# A helical minibinder against a bAvd-like domain

The binder covered a surface formed by two stretches of its target, a bAvd-like domain-containing protein from Bacteria candidate phyla. An N-terminal segment presented leucines and a proline, while a C-terminal helix carried charged and polar side chains followed by two tryptophans.

Target sequence: MAQYNLLPIFQRAYQLALETHRAVHQFPREHKYALGAKLKEIVAQLLDLIVEANSRTRKSEVLEETRVVLERFRIHLRLASDLKILGLKRFEAFNRSVEEISKQLAGWLEWSKKAEHAPADV

Starting binder: ETLYETFRRSAELMIEEFRKRGNTEGERQIRKYLREVEEIDDDDDDDNDDLVVRASMRLMDLMDEFGL

Modelled complex:
């Protein structure tokens, strides 16, 4: 079983989680425990799904769910930016991180589908 | 942190784990592959993200092949 902490996607997603917690720490109190808590919950789900995908032989369903969770994170980031809770520079940095993770998810999903459709050994 | 920097950090973690286990061939294969990817990345092509993603998948394949 591969160690999930060695995976490039896990390394990047963990950094996103750290950055999310740091940003939410600076949220105004009225948003910290609502929208901020939601952002932290979603990024925790992202990490959990990456770990689950690593542990499964058939990964594609978990990876598709992971892509949906990443899109939910993007939506709530945009909300934070539109409400002026998250500054423009920080919003752009988060979007770059999300896009990088999205590219790795797409590659991992494609790689998984090839393995699942490979000819069976007789 | 860029896709390339993430890839490189993961490769370095794998090298150290192979070294701890005494797997010289695994370590050598990761180092060789890292060098090959660094040569490609010097082309200053913004589409290199696709190449780095493929390189990351190849790293994961090498992990499995050499017993990480």
């Amino acid at each position: 079983m591969a160690q999930y902490n060695l995976l490039p996607i896990f390394q990047r997603a963990y950094q996103l989680a750290l950055e999310t917690h740091r940003a939410v720490h600076q949220f105004p109190r009225e948003h910290k425990y609502a929208l901020g808590a939601k952002l932290k919950e979603i990024v925790a789900q992202l990490l959990d799904l990456i770990v689950e995908a690593n542990s499964r032989t058939r990964k594609s369903e978990v990876l598709e769910e992971t892509r949906v969770v990443l899109e939910r994170f993007r939506i709530h980031l945009r909300l934070a930016s539109d409400l002026k809770i998250l500054g423009l520079k920080r919003f752009e940095a988060f979007n770059r991180s999300v896009e990088e993770i999205s590219k790795q998810l797409a590659g991992w999903l494609e790689w998984s589908k090839k393995a699942e459709h490979a000819p069976a050994d007789v | 942190e860029t896709l390339y920097e993430t890839f490189r950090r993961s490769a370095e973690l794998m090298i150290e784990e192979f070294r701890k286990r005494g797997n010289t061939e695994g370590e050598r294969q990761i180092r060789k592959y890292l060098r090959e990817v660094e040569e490609i990345d010097d082309d200053d092509d913004d589409d290199n993200d696709d190449l780095v993603v493929r390189a990351s998948m190849r790293l994961m394949d090498l992990m499995d092949e050499f017993g990480l």

Structures and binding outcomes were all computed by a predictive model, and none was measured. Each step mutated the parent sequence, meaning the best design up to that point. Residues belong to the 68-residue binder unless identified as the target's.

## The polar edges and helix 3

The first step combined L13Q in helix 1 with D64E in helix 3. Leu13 had grazed target Leu6 and Gln11, and Asp64 had grazed target Ala2. The variant was a better predicted binder and became the parent sequence. Gln13 hydrogen-bonded to target Gln11, whereas Glu64 had no stable partner, suggesting that an amide suited this polar edge.

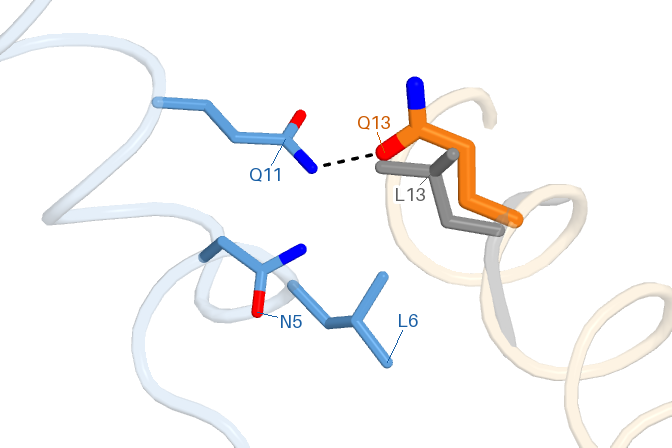
L13Q with target Asn5, Leu6 and Gln11; the old side chain is gray, the new one orange and the target's residues blue. These views use one predicted model apiece and draw its polar contacts as dashes; the text counts only contacts that most of the models share.

D49W and L59Y altered helix 3, where Asp49 had formed a salt bridge with target Lys103 and Leu59 had brushed target Pro8. Computed binding went down sharply. The model could not place the binder reliably; trading a charge pair for a bulky indole may have contributed.

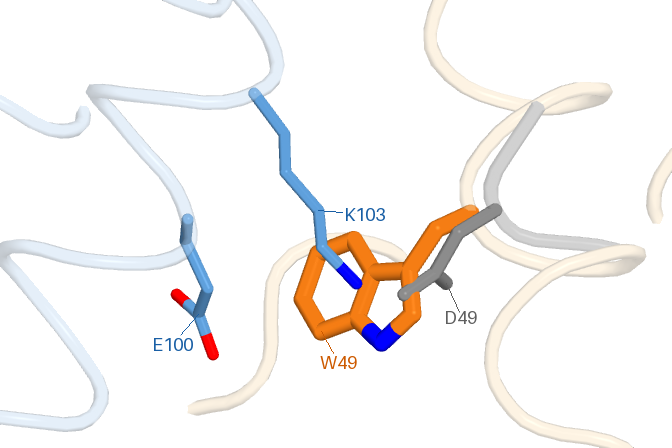
D49W with target Glu100 and Lys103.

S56P and R58F replaced a serine resting on target Pro8 and an arginine at the fringe of target Trp111. The predicted effect was strongly negative, and no dependable complex emerged. Proline lacks a backbone amide hydrogen and may have distorted helix 3 here, although R58F could also have been responsible.

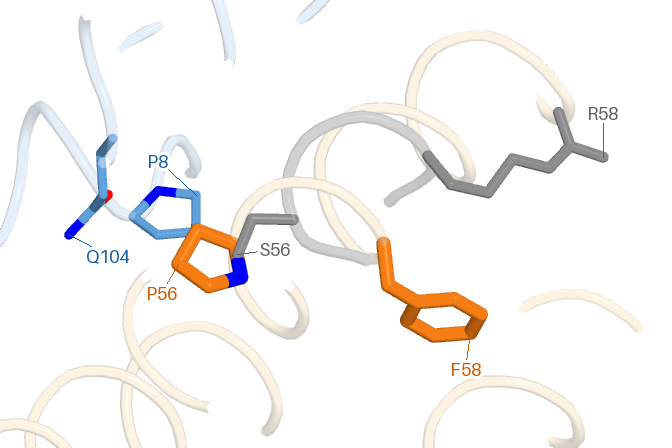
S56P and R58F with target Pro8 and Gln104.

L3F, V53R and M60L changed three hydrophobic contacts. Leu3 had lain against target Glu100 and Gln104, Val53 against target Lys103, Gln104 and Gly107, and Met60 against target Leu7, Pro8 and Trp108. The variant underperformed in silico. Phe3 kept the same partners, Arg53 retained only target Gly107, and Leu60 met target Trp108 and Trp111. Arginine was probably unwelcome beside a lysine, and leucine no longer bridged the two target segments.

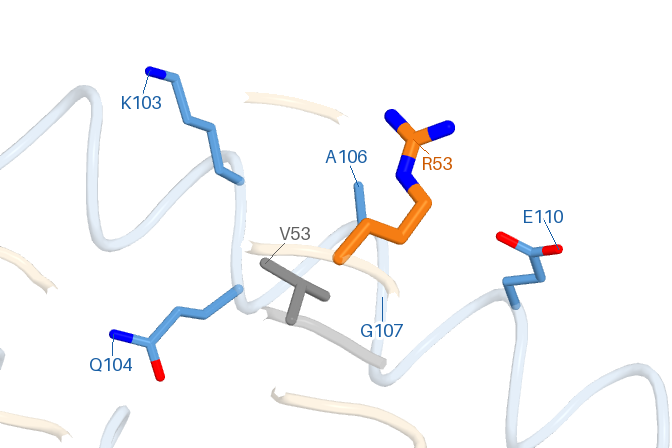
V53R with target Lys103, Gln104, Ala106, Gly107 and Glu110.

## Around the target's proline and tryptophans

Q13L and Y33R replaced the glutamine bonded to target Gln11 and a helix 2 tyrosine without lasting target contact. The result was a poorer predicted binder. Leu13 only skimmed target Asn5, Leu6 and Gln11, and Arg33 remained unengaged. This was consistent with a useful hydrogen bond, though Y33R might have affected the fold.

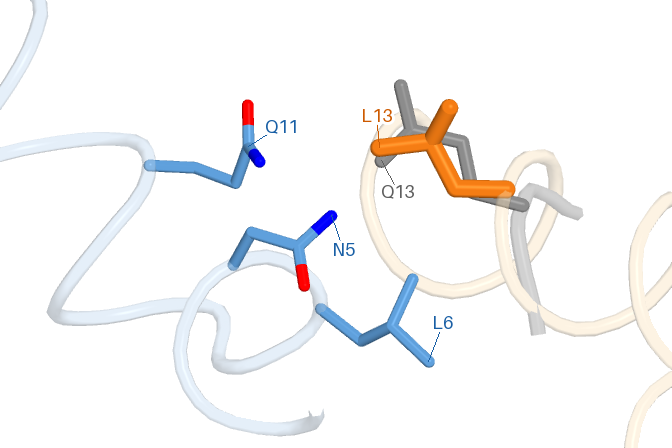
Q13L with target Asn5, Leu6 and Gln11.

T6M and Q13R lengthened two helix 1 side chains that had contacted target Pro8 and Gln11, respectively. By the model, the variant was far less likely to bind. Its placement was uncertain, so crowding by the longer side chains remained conjecture.

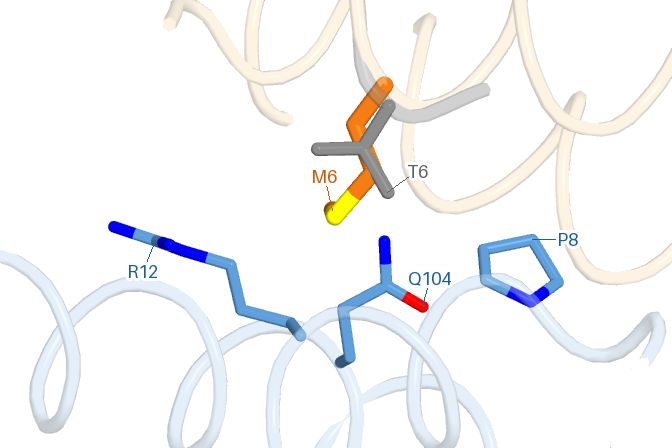
T6M with target Pro8, Arg12 and Gln104.

M14T and M57L removed one methionine from target Leu6 and another from target Gly107, Trp108 and Trp111. Computed binding went up, and both mutations were kept. Leu57 preserved those contacts, while Thr14 scarcely reached target Leu6. A less flexible side chain may have suited the tryptophans, but the contacts did not explain the gain.

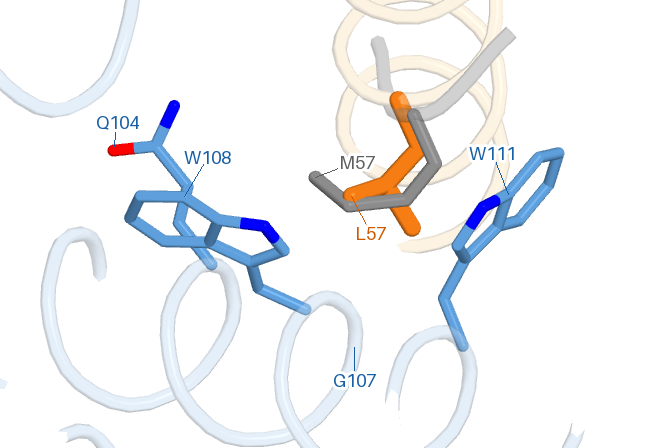
M57L with target Gln104, Gly107, Trp108 and Trp111.

T6Y, S10G and M60L changed three residues resting on target Pro8. Ser10 had also hydrogen-bonded to the backbone of target Leu6, and Met60 had touched target Leu7 and Trp108. The variant underperformed greatly in silico. It docked differently, with Tyr6 against target Phe10, Tyr14, Leu47 and Val51 and hydrogen-bonded to target Asp48. These new contacts apparently could not replace the original fit.

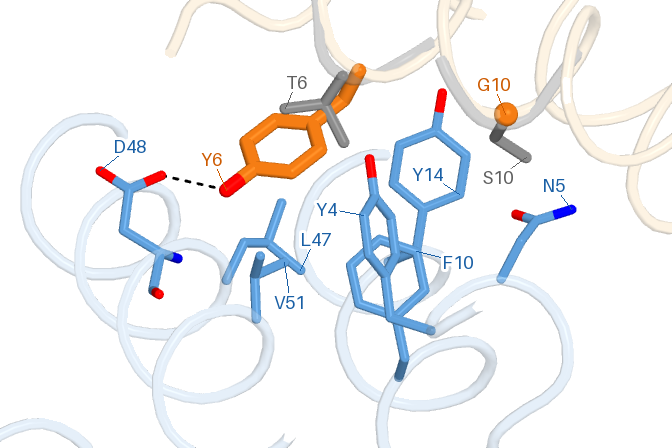
T6Y and S10G with target Tyr4, Asn5, Phe10, Tyr14, Leu47, Asp48 and Val51, the old binder laid onto the new pose.

D42A, L59M and E65R replaced two acidic residues lacking stable target contacts and the leucine that brushed target Pro8. The predicted effect was positive, and all three entered the parent sequence. Met59 settled against the proline, plausibly through its longer reach. Ala42 and Arg65 stayed off the target, but reducing the binder's negative charge may also have helped.

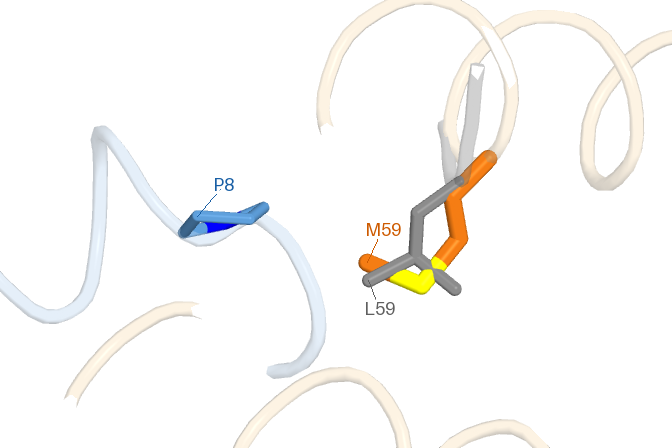
L59M with target Pro8.

## The charged end of the site

In the step combining F7I, D49H and M59E, Phe7 had touched target Pro8 lightly, Met59 had touched it more fully, and Asp49 had paired with target Lys103. The variant was a much poorer predicted binder. His49 lay against target Glu100 without the salt bridge, and Ile7 and Glu59 stayed by the proline. Both the lost charge pair and a carboxylate beside a nonpolar ring were plausible costs.

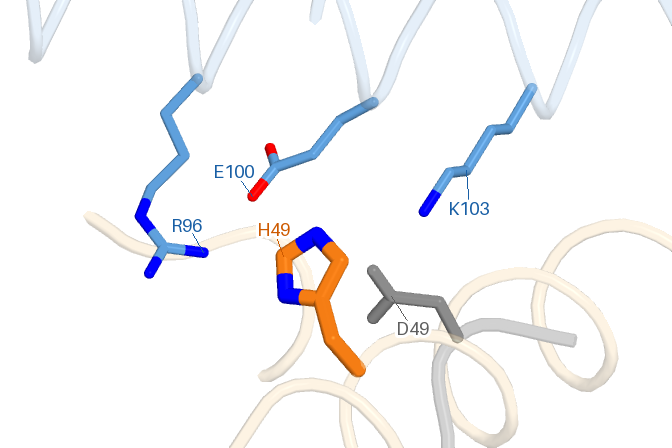
D49H with target Arg96, Glu100 and Lys103.

T6Y, D49V and V53E changed the threonine on target Pro8, the same salt-bridging aspartate, and the valine on target Lys103 and Gln104. Computed binding fell steeply. Tyr6 moved to target Gln11, Arg12 and Gln15, Val49 hardly reached the lysine, and Glu53 touched it without a replacement salt bridge. The fit to both target segments had probably suffered.

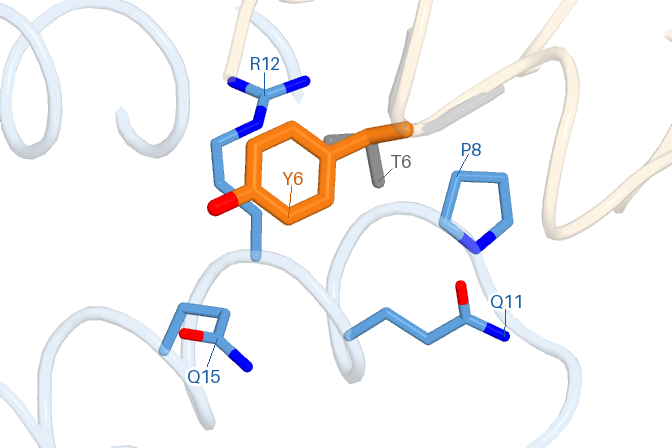
T6Y with target Pro8, Gln11, Arg12 and Gln15.

L3H and T6I altered the start of helix 1, where Leu3 had met target Glu100 and Gln104 and Thr6 had met target Pro8. The predicted effect was large and negative. His3 hydrogen-bonded to target Glu100 but left the glutamine, and Ile6 shifted to target Gln11 and Arg12. The salt bridge passed from Asp49 to Asp50 and Met60 lost target Trp108, suggesting a wider disturbance.

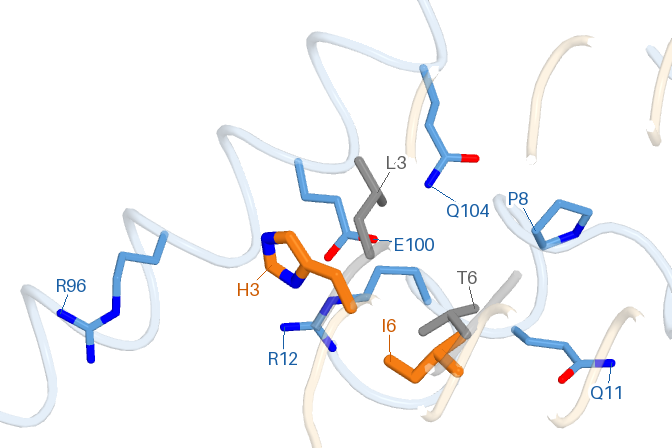
T6I and L3H with target Pro8, Gln11, Arg12, Arg96, Glu100 and Gln104.

## The central contacts and the binder's N-terminus

S10T and L57P replaced the serine bonded to the backbone of target Leu6 and the leucine on target Gly107, Trp108 and Trp111. The variant outperformed the parent sequence in silico and replaced it. Thr10 packed against target Leu6 and Pro8, and Pro57 retained both tryptophans. Thr2 and Leu3 gained contact with target Arg12, while the hydrogen bonds from positions 10 and 13 disappeared, as did the packing of Asp49 against target Lys103. The binder may have reseated in a way that outweighed these losses.

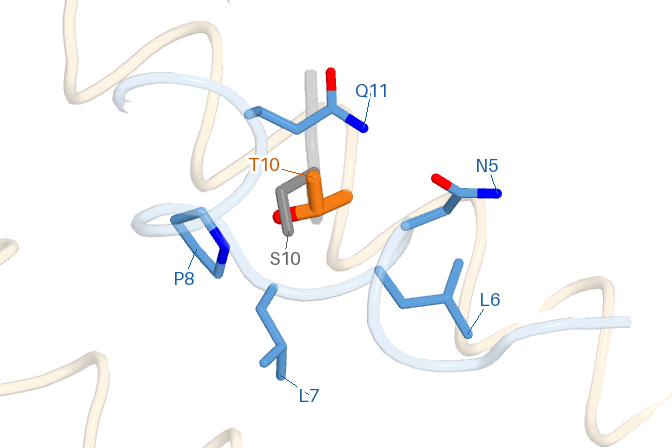
S10T with target Asn5, Leu6, Leu7, Pro8 and Gln11.

D50Q and S56V changed helix 3 residues in marginal contact with target Lys103 and Pro8, respectively. The model judged the variant far less likely to bind. Gln50 had no stable partner, Val56 pressed against the proline, and Thr2 and Leu3 lost target Arg12. The branched valine may have displaced the binder, and a restored Gln13 hydrogen bond did not compensate.

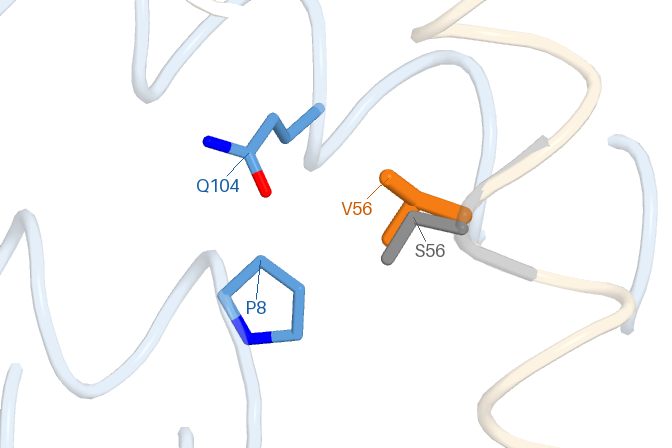
S56V with target Pro8 and Gln104.

R9K and R58N replaced arginines that had grazed target Gln11 and lain against target Trp111, respectively. Computed binding dropped greatly, leaving no reliable arrangement to inspect. Asparagine may have been too short to reproduce the packing of arginine against an indole.

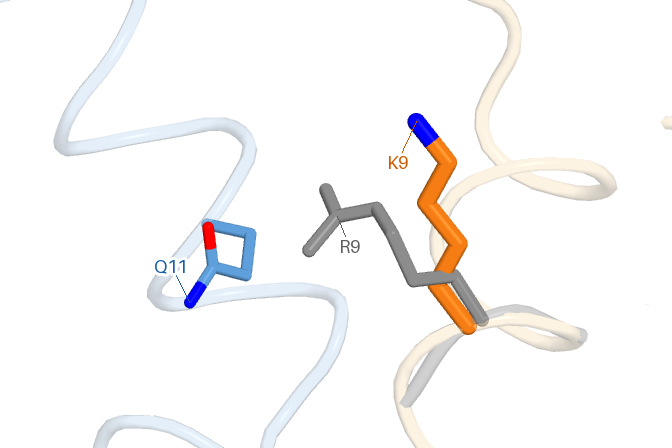
R9K with target Gln11, the variant laid onto the earlier design's pose.

E1D and L3K altered the N-terminus, where the Glu1 backbone had hydrogen-bonded to target Arg12 and Leu3 had sat among target Arg12, Glu100 and Gln104. The result was a far poorer predicted binder that could not be docked with confidence. Lysine may have sacrificed nonpolar packing while bringing a positive charge toward the arginine.

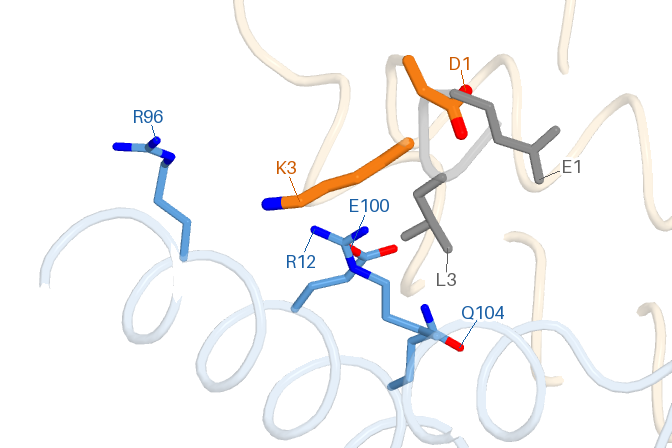
L3K and E1D with target Arg12, Arg96, Glu100 and Gln104.

L3P and T10S changed that same leucine and the threonine on target Leu6 and Pro8. The predicted effect was strongly negative. Ser10 recovered its hydrogen bond to the target backbone, but Pro3 missed target Gln104, Thr2 lost its bond to target Arg12, and Thr6 left target Pro8. Packing again appeared to matter more than a recovered hydrogen bond.

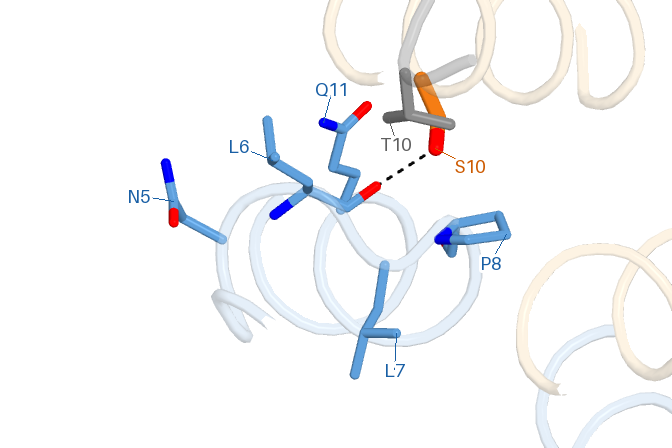
T10S with target Asn5, Leu6, Leu7, Pro8 and Gln11.

## The interface as a whole

The best design came from the S10T and L57P step: ETLYETFRRTAEQTIEEFRKRGNTEGERQIRKYLREVEEIDADDDDDNDDLVVRASPRMMDLMERFGL

Relative to the start, it carried S10T, L13Q, M14T, D42A, M57P, L59M, D64E and E65R. It was a far better predicted binder, with a confidently modelled interface.

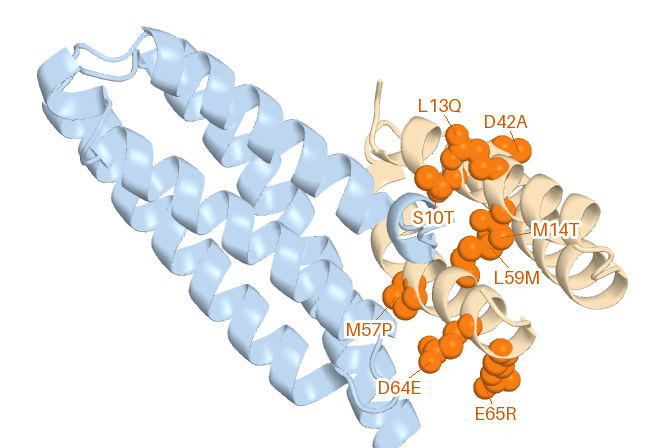
The final complex, with the target pale blue, the binder pale orange and side chains that differ from the start as orange spheres.

Because mutations always came in groups, preferences at single positions remained inferences. On helix 1, the predictions favored leucine at position 3, among target Arg12, Glu100 and Gln104, and compact threonines at 6 and 10, which joined Phe7 around target Pro8. Glutamine was favored at 13, although its hydrogen bond proved dispensable.

On helix 3, they favored valine at 53 against target Lys103 and Gln104, a small serine at 56, methionine at 59, and methionine at 60 bridging target Leu7 and Trp108. Compact, nonpolar Pro57 covered the target's tryptophans, supported by Arg58 and Asp61, while Glu64 paired with target Lys59. Every variant replacing Asp49 fared worse, yet in the best design it lay near the like charge of target Glu100, leaving its value there unsettled.

The predictions disfavored larger side chains at 6 and 56, charges at 53 and 59, shortening Met60, and replacing Leu3 or Arg58. Above all, they favored close packing against both target segments over hydrogen bonds gained at its expense.